# Side-chain substitutions in a nanobody against CbiG protein/precorrin-3B C17-methyltransferase

The target was CbiG protein/precorrin-3B C17-methyltransferase from Gammaproteobacteria.

Target sequence, possibly a single domain: MEKVFVGVGCTPGLHPDVMMTAVLRALRKVGLAPDAVGGLATIAQRRDEPAIVLTARHHGWDIQAFSAEALSRVPVPNPSERVRQVMGTPAVAEAAALLAAGTRDPKHLLLEKRVHRDGERKAATVSIARCPAVPIR

Starting nanobody, numbered sequentially along the chain: EVQLVESGGGVVQPGRSLRLSCAASGFTFSDVIMSWVRQAPGKGLEWIGDIFKGGEAYYNPSLKSLVTISRDDSTNTLYLQMNSLRAEDTAIYYCAKLGSSNRNSYDLWGKGTLVTVSS

All structures and effects on binding were computed, not measured, and reflect how a structure prediction model judged the interface.

## F52R and S100Y

The first mutant, combining F52R in CDR2 with S100Y in CDR3, was expected to reduce affinity sharply relative to the starting baseline. Binder F52 had rested against target P50, V53 and L54, a hydrophobic helical patch, while the backbone of binder S100 had hydrogen-bonded to target R47. The mutant could not be placed reliably. A charged arginine probably suited that patch poorly, although S100Y may have contributed.

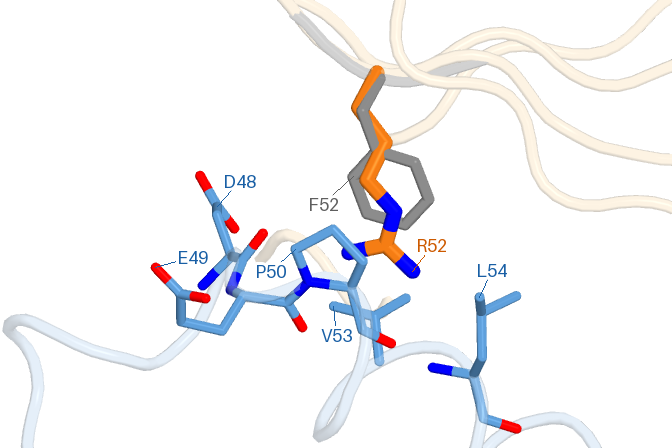
F52R overlaid on the baseline pose near target P50, V53 and L54, with the old side chain gray, the new one orange and target residues blue. In every panel, a dashed line is a polar contact in that particular model; the text goes by what most predictions agree on, which may be fewer bonds.

## F52H and K53A

Pairing F52H with K53A also brought a large predicted loss of affinity. Histidine put a smaller, more polar ring at the hydrophobic patch, and alanine removed a lysine that had only grazed target D48. No dependable pose emerged, and this pair alone could not separate the two effects.

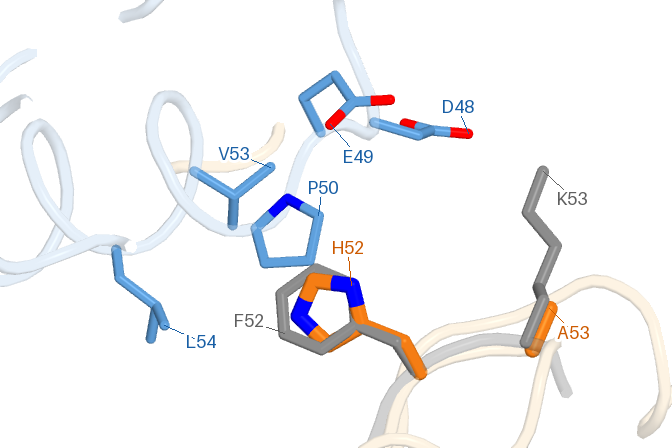
F52H and K53A overlaid on the baseline pose near target D48, P50, V53 and L54.

## R103M

R103M, in CDR3, was expected to reduce affinity. The arginine had formed a salt bridge with target D48 and lain against target V53 and I63. Methionine offers a long nonpolar chain but no charge, so the lost ion pair was a plausible cause, though the mutant's placement was uncertain.

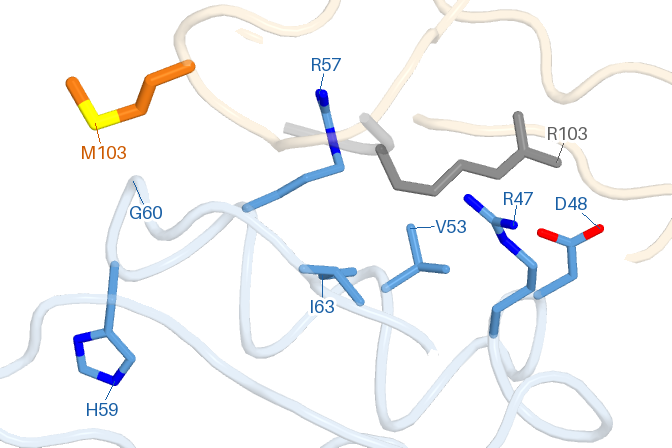
R103M overlaid on the baseline pose near target D48, V53 and I63.

## S100I

Predicted affinity was essentially unchanged by S100I. Serine had reached target R47 through a backbone hydrogen bond, whereas isoleucine only brushed that residue. The extra hydrophobic bulk apparently found little to cover, and the starting design remained the baseline.

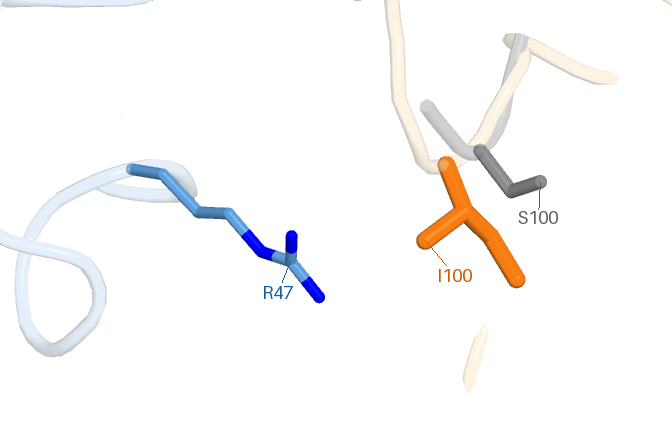
S100I beside target R47.

## Y58L

The CDR2 substitution Y58L was expected to reduce affinity greatly. Tyrosine had covered target P16, P50 and L54, and with leucine the model found no convincing arrangement. Aromatic rings stack well on prolines, which suggested that this site needed a broad, flat side chain as well as a hydrophobic one.

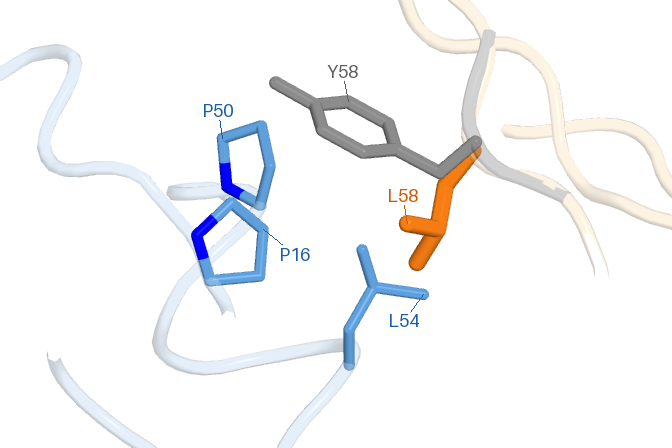
Y58L overlaid on the baseline pose near target P16, P50 and L54.

## N104V

The CDR3 substitution N104V was expected to enhance affinity. Asparagine had leaned on target G60 and W61, hydrogen-bonding to the G60 backbone and to target D62. Valine instead settled against target I63, a nonpolar pairing that may have been worth more than hydrogen bonds competing with water.

Other contacts shifted too. Binder I33 gained contact with target D48, and binder W47 with target R57. Binder L98, S100 and N102 lost their respective interactions with target R57, R47 and D62. This mutant became the baseline.

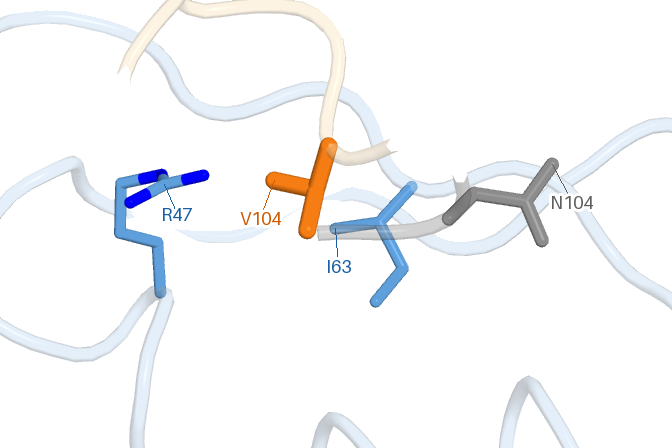
N104V near target R47 and I63, with the previous binder overlaid on the new pose.

## V104N and Y106E

A steep drop in affinity was predicted for V104N with Y106E. The pair removed valine's contact with target I63 and tyrosine's hydrogen bond to target R57, and it yielded no trustworthy pose. Glutamate can pair with arginine in principle, but offering that charge did not rescue this combination.

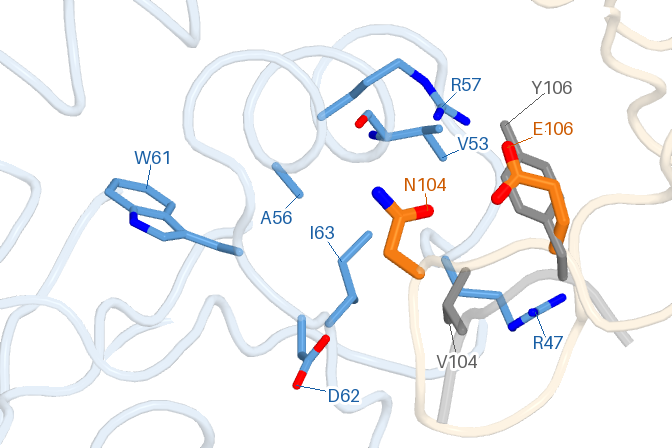
V104N and Y106E overlaid on the baseline pose near target R57 and I63.

## V104N and S105G

Combining V104N with S105G was expected to reduce affinity. The restored asparagine still touched target I63 and added a hydrogen bond to the backbone of target W61. Binder position 105 had no lasting target contact in either form. A poorer match to the isoleucine or a floppier glycine-containing loop could each have been responsible.

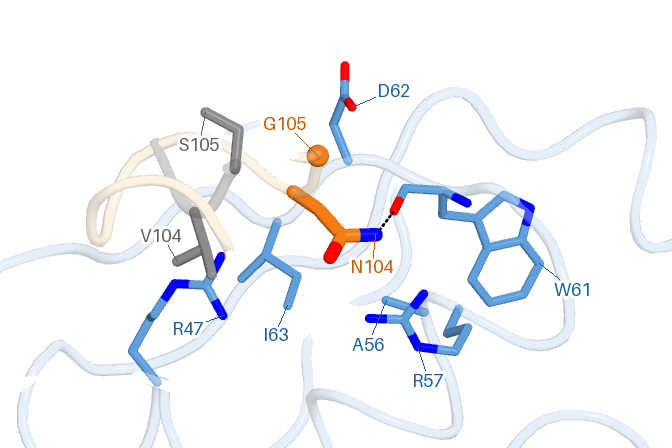
V104N and S105G near target W61, D62 and I63.

## F52H

On its own, F52H was expected to reduce affinity severely. Phenylalanine's contacts with target P50, V53 and L54 gave way to an unresolved pose. Histidine was thus enough to disrupt this baseline without K53A, suggesting that an aromatic ring here also had to be sufficiently large or nonpolar.

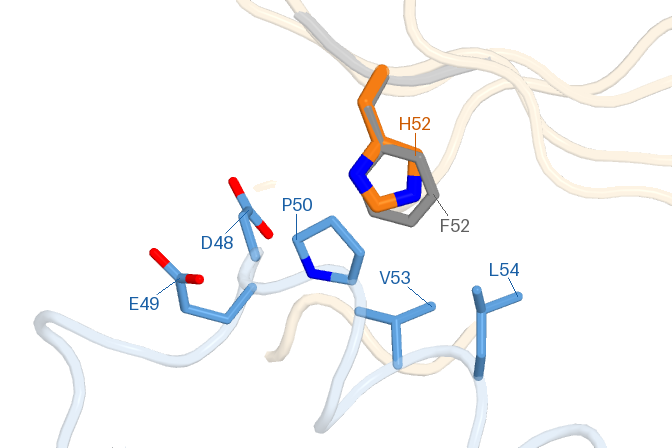
F52H overlaid on the baseline pose near target P50, V53 and L54.

## D50F and Y106T

Predicted affinity fell far below the baseline with D50F and Y106T. Both original residues had engaged target R57, the aspartate through a salt bridge and the tyrosine through a hydrogen bond. The mutant had no well-defined pose. Replacing the arginine's charge partner with a bulky ring was a likely cost, but neither substitution was tested alone.

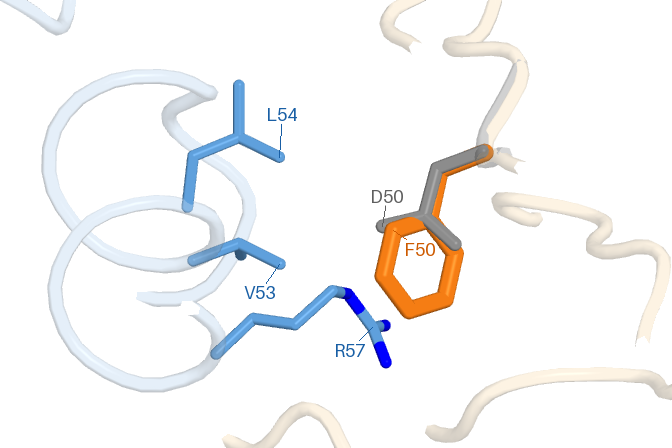
D50F overlaid on the baseline pose near target V53, L54 and R57.

## G54A and N102K

Together, G54A and N102K were expected to enhance affinity. Binder N102 had only skimmed target I63 and Q64, whereas lysine lay along target D62 and Q64 and made a backbone-to-backbone hydrogen bond with I63. Its long, positive side chain plausibly suited this strand and the neighboring aspartate, although no salt bridge was assigned to it.

Binder position 54 made no persistent target contact before or after, and binder W47 lost contact with target L54. The contacts pointed toward lysine without excluding a role for alanine. Both substitutions joined V104 in the baseline.

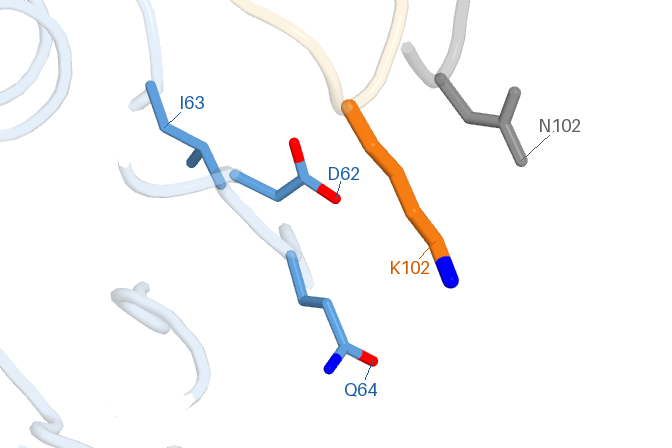
N102K near target D62, I63 and Q64, with the previous binder overlaid on the new pose.

## F52M

F52M was expected to reduce affinity by a wide margin. Without the ring against target P50, V53 and L54, the nanobody again lacked a credible placement. Methionine is nonpolar but flexible, so the patch seemed to depend on phenylalanine's rigid shape as well as its hydrophobicity.

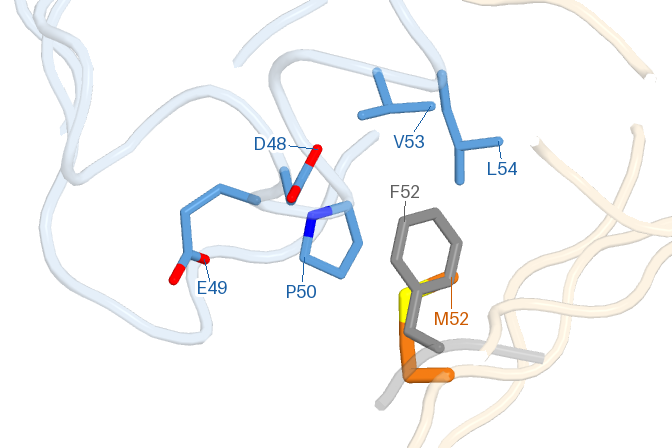
F52M near target P50, V53 and L54.

## Y106W

With Y106W, predicted affinity rose. Tyrosine had hydrogen-bonded to target R57, while tryptophan made only glancing contact with it. The contacts did not explain the gain, but they indicated that this hydrogen bond was dispensable. W106 was carried into the baseline.

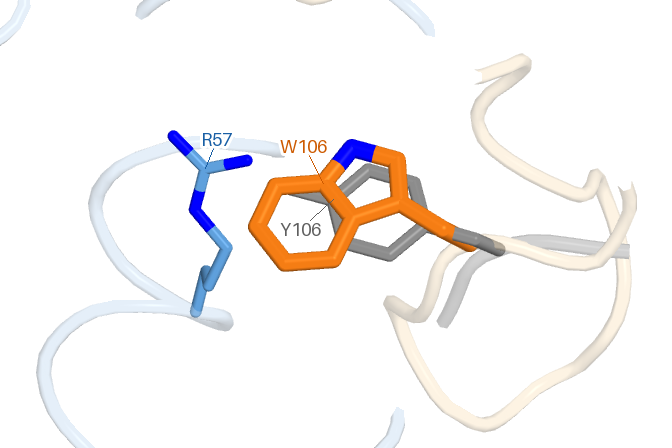
Y106W beside target R57.

## I33N

In CDR1, I33N was expected to reduce affinity strongly. Isoleucine had sat against target D48 in this baseline, and against target V53 at the start. Asparagine, similar in size but polar, gave no reliable pose, perhaps because nonpolar packing here helped to seat the nanobody.

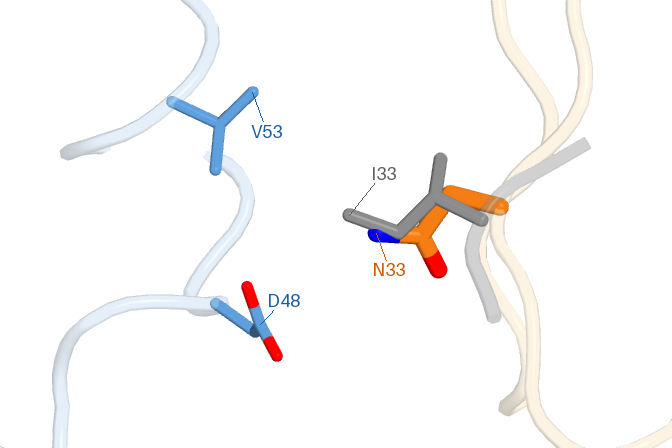
I33N near target D48 and V53.

## F52V and Y58F

The double mutant F52V and Y58F had much lower predicted affinity than the baseline. Binder F52 had spanned target E49, P50, V53 and L54, while binder Y58 had covered target P16, P50 and L54. The new complex could not be modelled with confidence. Valine's short reach fitted the earlier losses at binder position 52, but the cost of removing tyrosine's hydroxyl remained unknown.

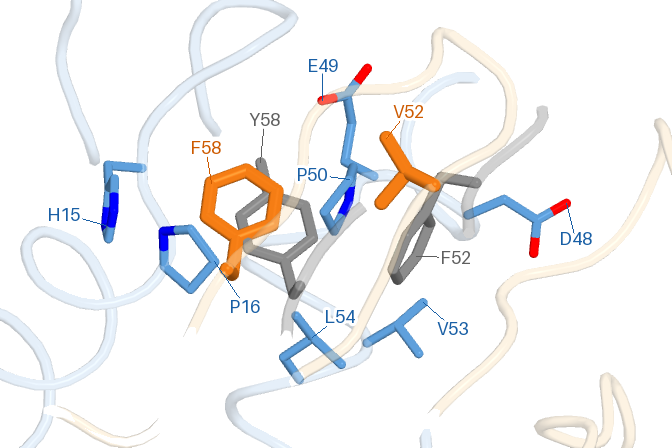
F52V and Y58F near target P16, E49, P50, V53 and L54.

## K102N

The reversion K102N was expected to reduce affinity. Asparagine touched target I63 and kept the backbone hydrogen bond to it, but lost lysine's contacts with target D62 and Q64. Because binder A54 stayed in place, this mutant isolated a benefit from lysine, probably arising from its reach or charge.

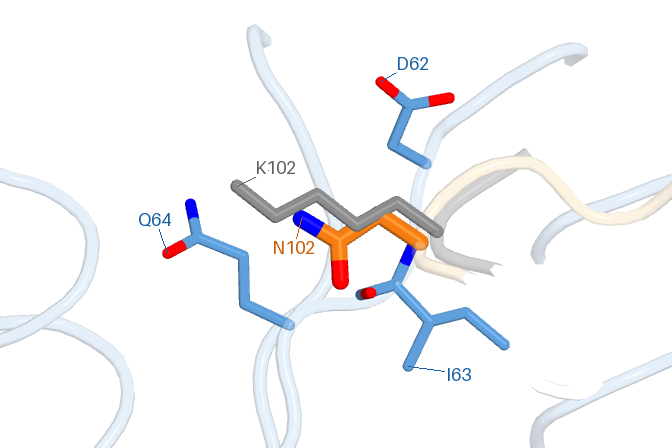
K102N near target D62, I63 and Q64.

## E56T and V104N

E56T with V104N was expected to reduce affinity drastically. Binder E56 had scarcely reached target P50, and threonine made no consistent contact. Binder V104 had nestled against target R57 and I63, whereas asparagine made only faint contacts nearby.

Binder W47 and W106 gained contacts with target L54 and R57, respectively, but binder K53 lost its packing against target D48 and binder S101 its backbone hydrogen bond to target R47. Every mutant restoring N104 had fared worse, which implicated the loss of valine, although each carried a second substitution.

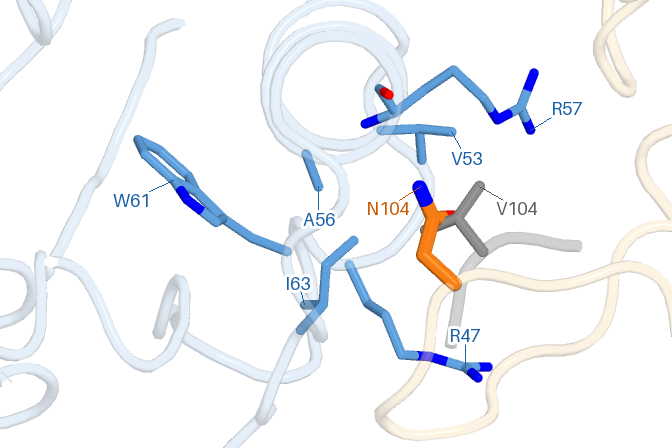
V104N near target V53, A56, R57, W61 and I63.

## The resulting design

The best design carried G54A, N102K, N104V and Y106W. Its interface was modelled with confidence, and its predicted affinity was far above that of the starting nanobody.

Final sequence: EVQLVESGGGVVQPGRSLRLSCAASGFTFSDVIMSWVRQAPGKGLEWIGDIFKAGEAYYNPSLKSLVTISRDDSTNTLYLQMNSLRAEDTAIYYCAKLGSSKRVSWDLWGKGTLVTVSS

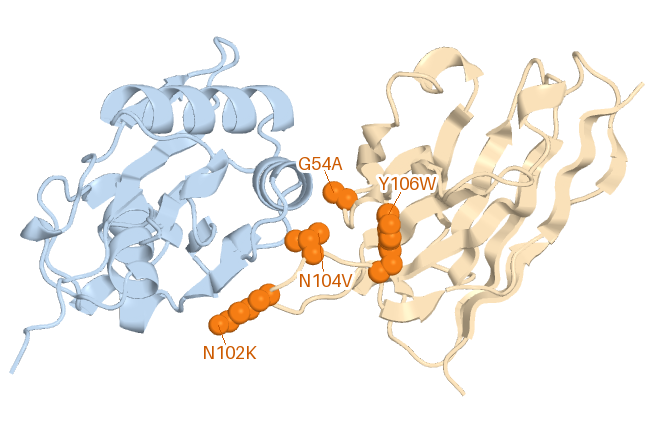
The final complex, with the target pale blue, the binder pale orange and side chains that differ from the start as orange spheres.

## What this target wants from a binder

The predictions favored aromatic cover for the hydrophobic patch of target P16, P50, V53 and L54, supplied by binder F52 and Y58. They also favored nonpolar I33 on the binder, resting against target D48.

Around that patch, the preferred design matched charges: binder D50 with target R57, binder K53 with target D48, and binder R103 with target D62, in place of its initial partner D48. Along target D62 to Q64, the predictions favored a long, positive lysine at binder position 102 and a compact, nonpolar valine at 104. Backbone hydrogen bonds tied binder S101 to target R47 and binder K102 to target I63. Tryptophan was preferred over tyrosine at binder position 106, for no evident reason.

The clearest changes to avoid in the binder, by these predictions, were replacing F52, even with histidine or methionine, exchanging the Y58 ring for leucine, putting asparagine at 33, 102 or 104, and trading the charge of R103 for methionine.